Design review of a minibinder against a Paenibacillus LytR/AlgR family response regulator

The target is a LytR/AlgR family response regulator transcription factor from Paenibacillus, possibly one domain of it: MLKIYLLDCDEDHMRRMKDIFGHMPETQVVGCSSNPKIALNEVEALKPDAVFLDIELEGISGLDMSDIIRAKCAAEIVFVTASRHYALHAFEKQAVDYILKPLTADRLLRTIGLLDKRSSLPESRLL

The starting design is a helical minibinder of 94 residues: SSIDEIIVSLLAALEKQYKMGASDEEMKKVLKKFFESNGLDVKDKDIKEIIKEFKEAIRAIESGSSSSSSSSKSEEANEKLFSFIEEVLEKAAN

The two are predicted to dock like this:
């Protein structure tokens, strides 16, 4: 069971993501927010396996936000964004995936497969 | 768009190969396979230029890694790379 946290300022896309994840029994959305400051506190408390976040957040870039999240917890980072401009920056920051909006079930299945592979390698996690 | 998704997927594959220490020839083989699997006929000279532009973009990002955000130089290099690949894909589709 992968614990997922969602951070996105787009209310309609947040609803879309929750619906898609709700049809995937291998995942559980443990929290969500449109506010980066609230999200940091909740991620630290909930300790999700992955954070799915937009790059275009209010008050902070999702790229910078991912650095702050990684400083506080071991969650994997997946970007879900309308912007094509930051794909290489995301991969340089060791994001698991970079998803162009709108999120679809088929696209998410590929990302979940990547997250499962990382969770099934306990030797890399013990370091 | 579907073109943007192809570009993002291509860049993910190149970045993976680059981190593994792949040579230019190895990256060229990956791109050839990628384009073939997408039904695109891309000329070798364009593949070589994509690899050159990719290396410029990733080096700009790496040199700016001391900050927590992208620099304007790395953003310019990334957009130049995206625009070139987009142009190549549009030619190959026609």
């Amino acid at each position: 069971m992968l614990k997922i946290y969602l951070l996105d300022c787009d209310e309609d896309h947040m609803r879309r993501m929750k619906d898609i994840f709700g049809h995937m029994p291998e995942t559980q959305v443990v929290g969500c927010s449109s506010n980066p400051k609230i999200a940091l506190n909740e991620v630290e408390a909930l300790k999700p396996d992955a954070v799915f976040l937009d790059i275009e957040l209010e008050g902070i870039s999702g790229l910078d936000m991912s650095d702050i999240i990684r400083a506080k917890c071991a969650a994997e980072i997946v970007f879900v964004t309308a912007s094509r401009h930051y794909a290489l920056h995301a991969f340089e920051k060791q994001a698991v995936d970079y998803i162009l909006k709108p999120l679809t079930a088929d696209r998410l299945l590929r990302t979940i497969g990547l997250l499962d592979k990382r969770s099934s390698l306990p030797e890399s996690r013990l370091l | 768009s579907s073109i943007d998704e192809i570009i993002v997927s291509l860049l993910a594959a190149l970045e993976k190969q680059y981190k593994m220490g792949a040579s230019d020839e190895e990256m060229k083989k990956v791109l050839k396979k990628f384009f073939e699997s997408n039904g695109l006929d891309v000329k070798d000279k364009d593949i070589k230029e994509i690899i050159k532009e990719f290396k410029e973009a990733i080096r700009a990002i790496e040199s700016g890694s001391s900050s927590s955000s992208s620099s304007s130089k790395s953003e310019e290099a990334n957009e130049k790379l995206f625009s070139f690949i987009e142009e190549v894909l549009e030619k190959a589709a026609n």

The target's site includes a helical stretch bearing Leu88, His89, Phe91 and Glu92, the loop residues Arg84 and His85, and the strand residues Tyr98 and Leu100. At the start, the binder's first helix reaches Arg84, Leu88, Phe91 and both strand residues. Its third helix lies against Leu88 and His89, and its fourth makes polar contacts with Arg84, His85 and His89.

All structures and binding changes here are computational predictions rather than experimental observations. Each round alters the running best and is compared with it, and every substitution is in the binder.

Round 1. S70H replaces a loop serine that rests against the target's His89. The substitution is predicted to be harmless but brings no gain, so it is not kept. His70 touches the target's Leu63 instead, while the binder's Lys19 trades a hydrogen bond to the target's Phe91 backbone for a salt bridge with Glu92. These exchanges may roughly cancel.

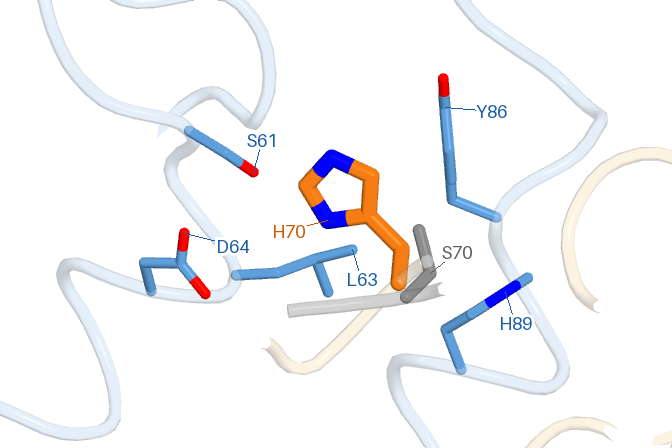
S70H, with the old side chain in gray, the new one in orange, and target residues including Leu63, Asp64 and His89 in blue. Dashes in these pictures mark polar contacts in a single prediction; the text goes by what most predictions agree on, which may be fewer bonds.

Round 2. D4I and L11K both fall in the first helix, where Asp4 forms a salt bridge with the target's Arg84 and touches Leu100, and Leu11 lies against the target's Leu88. Together they are predicted to be very harmful, and both are dropped. The variant cannot be placed reliably on the target. Losing the salt bridge or putting a charge against a leucine could each be responsible.

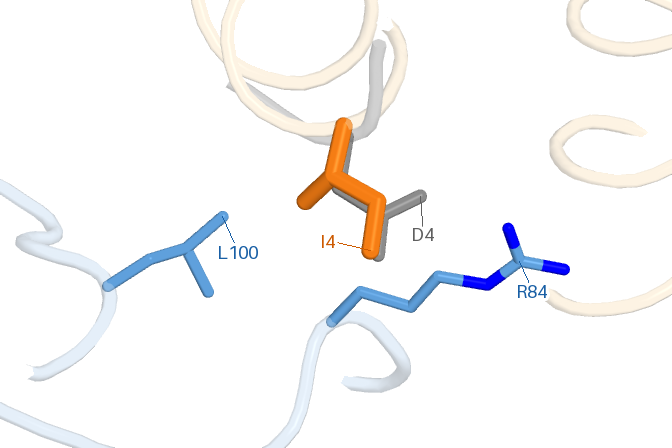
D4I, overlaid on the earlier design's pose, with the target's Arg84 and Leu100.

Round 3. V8W enlarges a first-helix valine that sits against the target's Tyr98 and Leu100. The prediction is that this is very harmful, so valine stays. Trp8 contacts the target's Ala87, Ala90, Phe91 and Tyr98 and hydrogen-bonds to Asp97, but no longer reaches Leu100. The binder's Glu5 and Ser9 now meet the target's Arg110, and its Lys19 loses the bond to the target's Phe91 backbone. The bulky ring probably shifts the helix into a poorer fit, despite the added contacts.

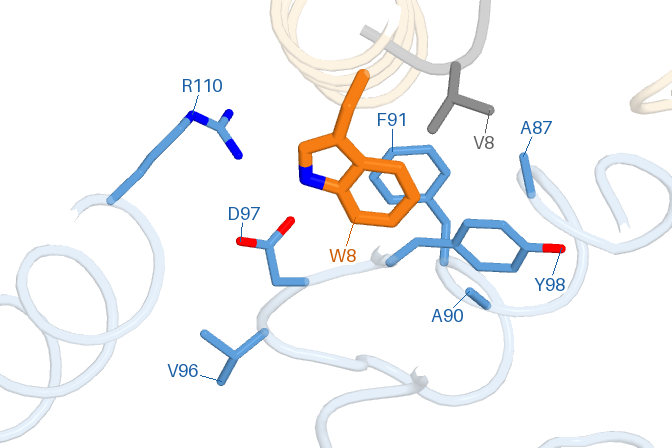
V8W among target residues including Ala87, Phe91, Asp97 and Tyr98.

Round 4. L11F and I61N change two residues that touch the target's Leu88, with Ile61, in the third helix, also meeting the target's His89. This pair is predicted to be severely harmful and is discarded. No dependable binding arrangement emerges. Phenylalanine may crowd the patch, or asparagine may leave it poorly covered, but the round cannot separate the two.

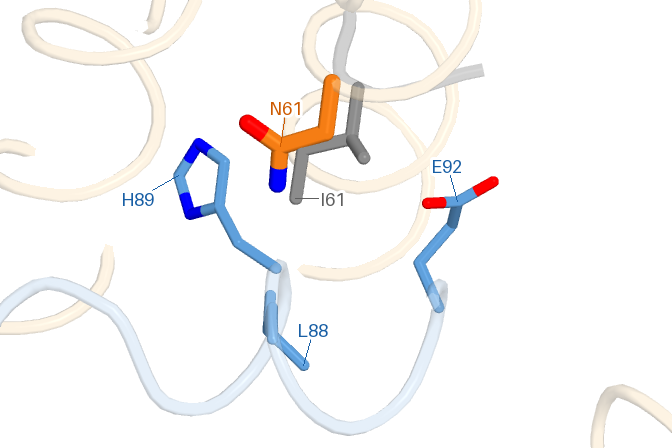
I61N, overlaid on the earlier design's pose, with the target's Leu88, His89 and Glu92.

Round 5. L11K is made alone, replacing the first-helix leucine that contacts the target's Leu88. It is predicted to be very harmful, and the starting design remains the running best. Again the binder has no clear placement. A lysine here would probably have to shed water against a nonpolar surface, with no compensating charge. This substitution is enough to account for round 2, although that does not clear D4I.

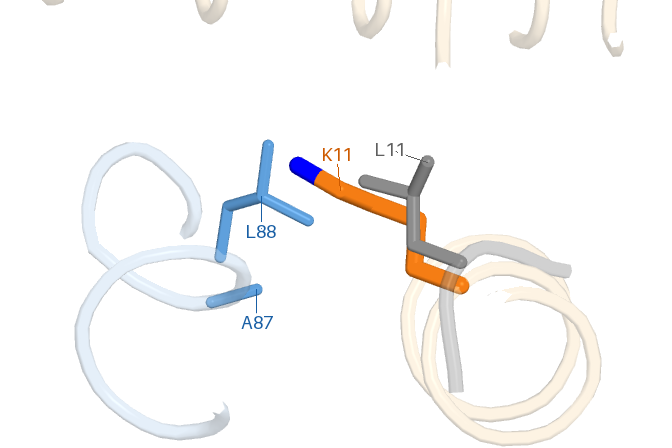
L11K beside the target's Ala87 and Leu88.

Round 6. K19E and E79K reverse two charges. Lys19, in the first helix, hydrogen-bonds to the backbone of the target's Phe91, while Glu79, in the fourth, forms a salt bridge with the target's Arg84 and a hydrogen bond with His85. The combination is predicted to be harmless, leaving the running best unchanged. Glu19 hydrogen-bonds to the target's Gln94, and Lys79 keeps only a packing contact with the target's His85. The bridge from Glu79 seems dispensable, perhaps because the binder's Asp4 and Glu86 pair with the same arginine.

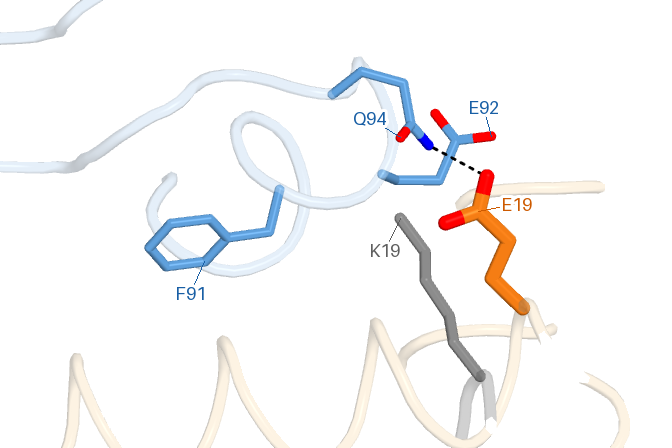
K19E with the target's Phe91, Glu92 and Gln94.

Round 7. D4Y replaces the aspartate that contacts the target's Arg84 and Leu100, and F54Y adds a hydroxyl to a third-helix ring lying on the target's Leu88. The model predicts a very harmful effect, and neither is retained. It yields no trustworthy complex to inspect. The lost charge, the added bulk at position 4 and a buried hydroxyl at position 54 are all possible causes.

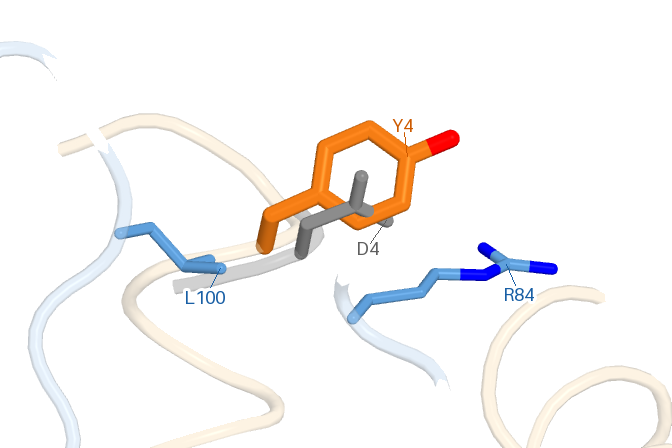
D4Y, overlaid on the earlier design's pose, with the target's Arg84 and Leu100.

Round 8. E15D shortens a first-helix glutamate resting on the target's Phe91, and L81Y replaces a fourth-helix leucine that only grazes the target's Leu88. Predicted to be harmless but no improvement, the pair is not carried forward. Both new residues keep much the same contacts, with small adjustments elsewhere. Position 15 stays acidic and position 81 stays marginal, which may explain why so little changes.

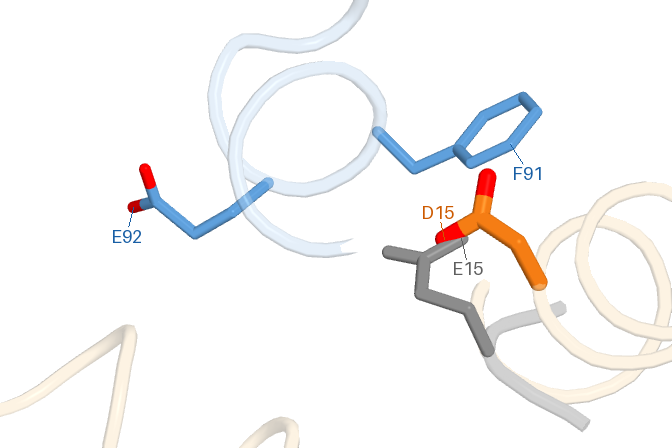
E15D next to the target's Phe91 and Glu92.

Round 9. E15W puts a large aromatic side chain in place of the same glutamate on the target's Phe91. This is predicted to be helpful, and the variant becomes the running best. Trp15 lies against the target's Phe91 and Glu92, though the binder's Lys19 loses its hydrogen bond to the target's backbone. An uncharged residue probably suits this spot better than a carboxylate, given the nonpolar ring and the acid nearby.

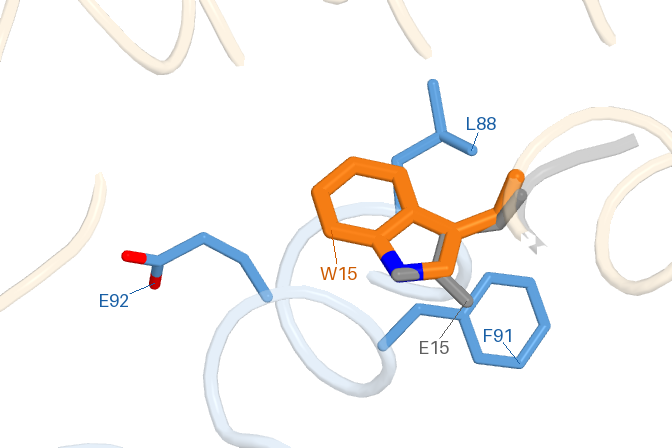
E15W with the target's Leu88, Phe91 and Glu92.

Round 10. W15T exchanges that tryptophan, in contact with the target's Phe91 and Glu92, for a small branched residue. The substitution is predicted to be helpful and is carried forward. Thr15 still touches Phe91. The binder's Val8 gains the target's Ala87 and Phe91, and its Lys19 hydrogen-bonds to the target's Glu92 backbone, while its Asp4 and Ser83 lose contacts with the target's Leu100 and Arg84, respectively. Both improvements at position 15 lack a negative charge, so an aromatic ring appears unnecessary, and the smaller threonine may let the helix settle more snugly.

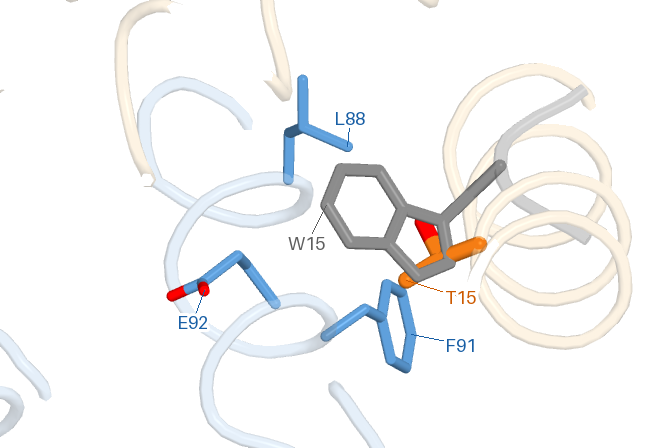
W15T with the target's Leu88, Phe91 and Glu92.

Round 11. E62H replaces a third-helix glutamate that lies against the target's Glu92, with the two negative charges close together. The change is predicted to be harmful, so Glu62 stays. His62 keeps the contact and adds a hydrogen bond to the target's Glu92. That looks favorable, and the contacts do not explain the result.

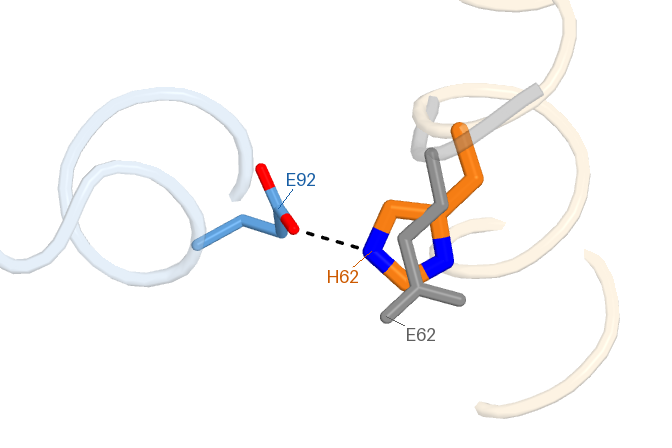
E62H beside the target's Glu92.

Round 12. I58V trims one carbon from a third-helix isoleucine that touches the target's Leu88 and Glu92. The shorter side chain is predicted to be harmful and is not adopted. Val58 still reaches the leucine but loses the glutamate, suggesting that isoleucine's extra length fills useful space.

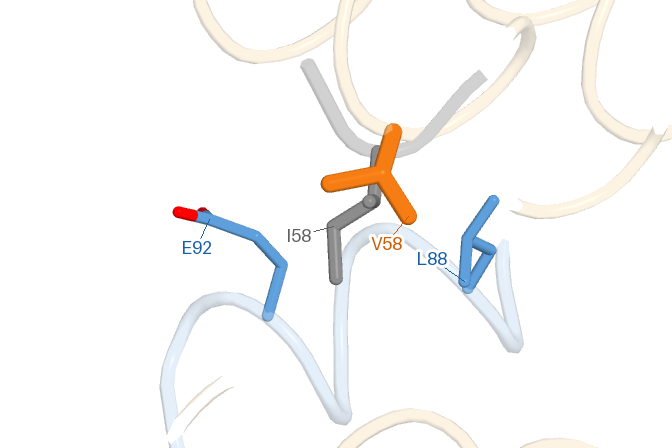
I58V with the target's Leu88 and Glu92.

Round 13. D4S replaces the first-helix aspartate that lies against the target's Arg84 and forms a salt bridge with it. Serine is predicted to be harmful here, and the running best stands. Ser4 only brushes the target's Leu100, and the binder's Val8 loses contact with the target's Ala87. This single substitution suggests that the charge pair matters, perhaps by anchoring the start of the helix.

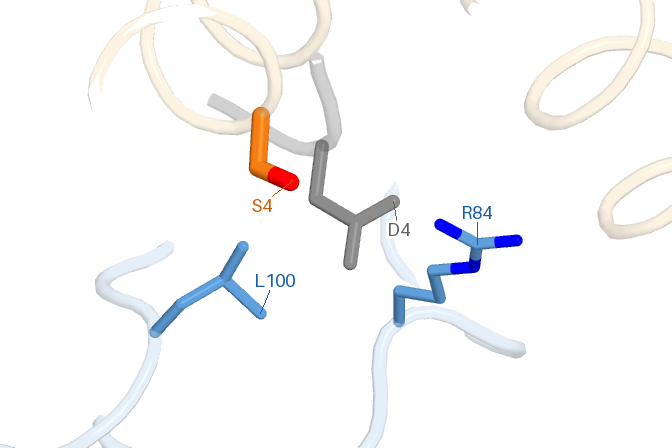
D4S with the target's Arg84 and Leu100.

Round 14. F34Y changes a second-helix residue with no consistent target contact, and I61Q replaces an isoleucine that now touches the target's Leu88, His89 and Glu92. The two together are predicted to be harmful and are set aside. Tyr34 makes no lasting contact either. Gln61 keeps the target's Leu88 and His89 and hydrogen-bonds to the His89 backbone, but loses Glu92. Poorer nonpolar packing is a plausible cause, though this round alone cannot assign it.

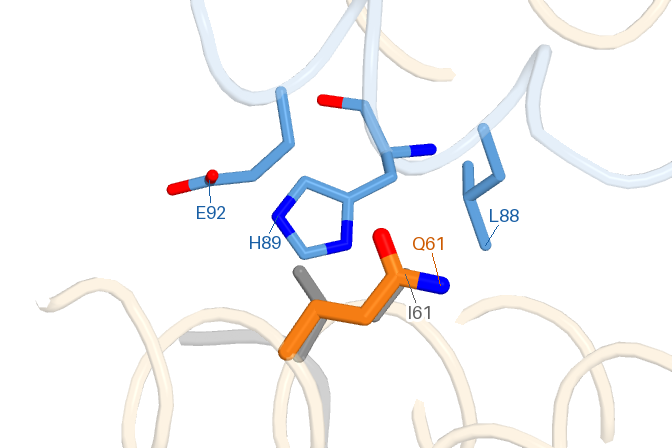
I61Q with the target's Leu88, His89 and Glu92.

Round 15. F34Y is made by itself, at the phenylalanine that has no regular partner on the target. It is predicted to be harmless, with no benefit, and is not kept. Tyr34 again forms no persistent contact. This points to I61Q as the likely cost in round 14, where a new hydrogen bond apparently fails to make up for isoleucine's packing.

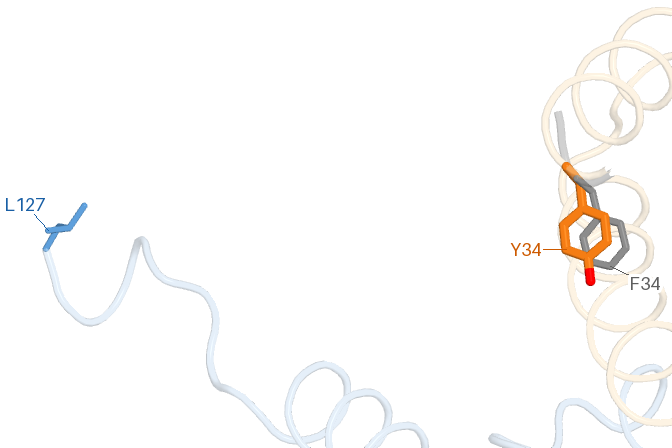
F34Y with the target's Leu127.

Round 16. S1P and S65R replace serines at the amino terminus and in the third helix, neither in stable contact with the target. The pair is predicted to be helpful, and both enter the running best. Pro1 gains no lasting contact, whereas Arg65 lies against the target's Glu92 and forms a salt bridge with it, despite the target's Lys93 nearby. That bridge is the likelier source of the gain, but neither substitution is tested alone.

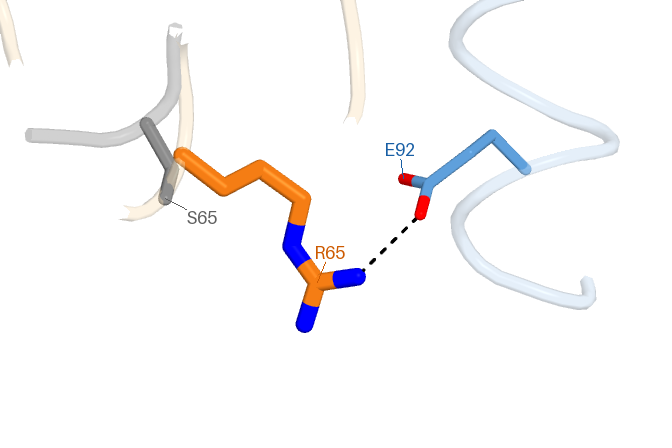
S65R beside the target's Glu92.

The best design overall carries S1P, E15T and S65R: PSIDEIIVSLLAALTKQYKMGASDEEMKKVLKKFFESNGLDVKDKDIKEIIKEFKEAIRAIESGRSSSSSSSKSEEANEKLFSFIEEVLEKAAN

It is predicted to be a large improvement on the starting design, and its interface is modelled with confidence.

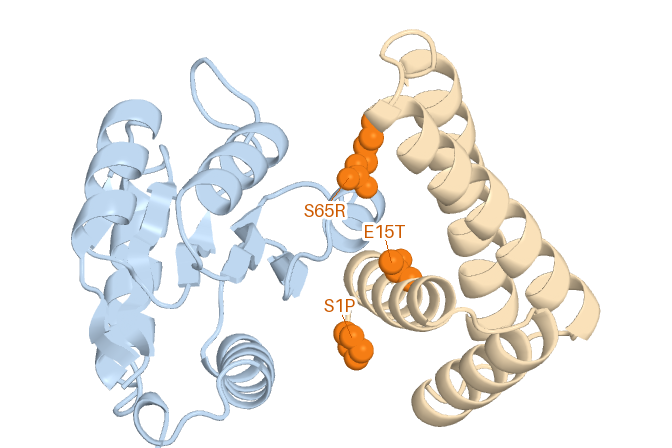
The whole final complex, with the target in pale blue, the binder in pale orange, and the side chains changed by S1P, E15T and S65R as orange spheres.

The predictions favor a closely fitted nonpolar center with complementary charges around it. The binder's Phe54, Ile58 and Ile61 cover the target's Leu88, and its Val8, Ala12 and Thr15 meet the target's Phe91, with the valine also reaching Ala87, Tyr98 and Leu100. Among the residues tried, valine does best at position 8, isoleucine at 58 and 61, and a small uncharged side chain at 15. Leucine is worth keeping at 11, although it is not among the main final contacts.

Around that center, the models favor acidic partners for the target's Arg84, supplied by the binder's Asp4 and its untested Glu86. The target's Glu92 pairs with the binder's Lys19 and Arg65, though the lysine appears replaceable. The predictions argue against tryptophan at 8, lysine at 11, a shorter side chain at 58, loss of the acid at 4 and, probably, polar residues at 61. They also prefer glutamate to histidine at 62, so an added hydrogen bond or the removal of an apparent repulsion is not enough reason to expect tighter binding.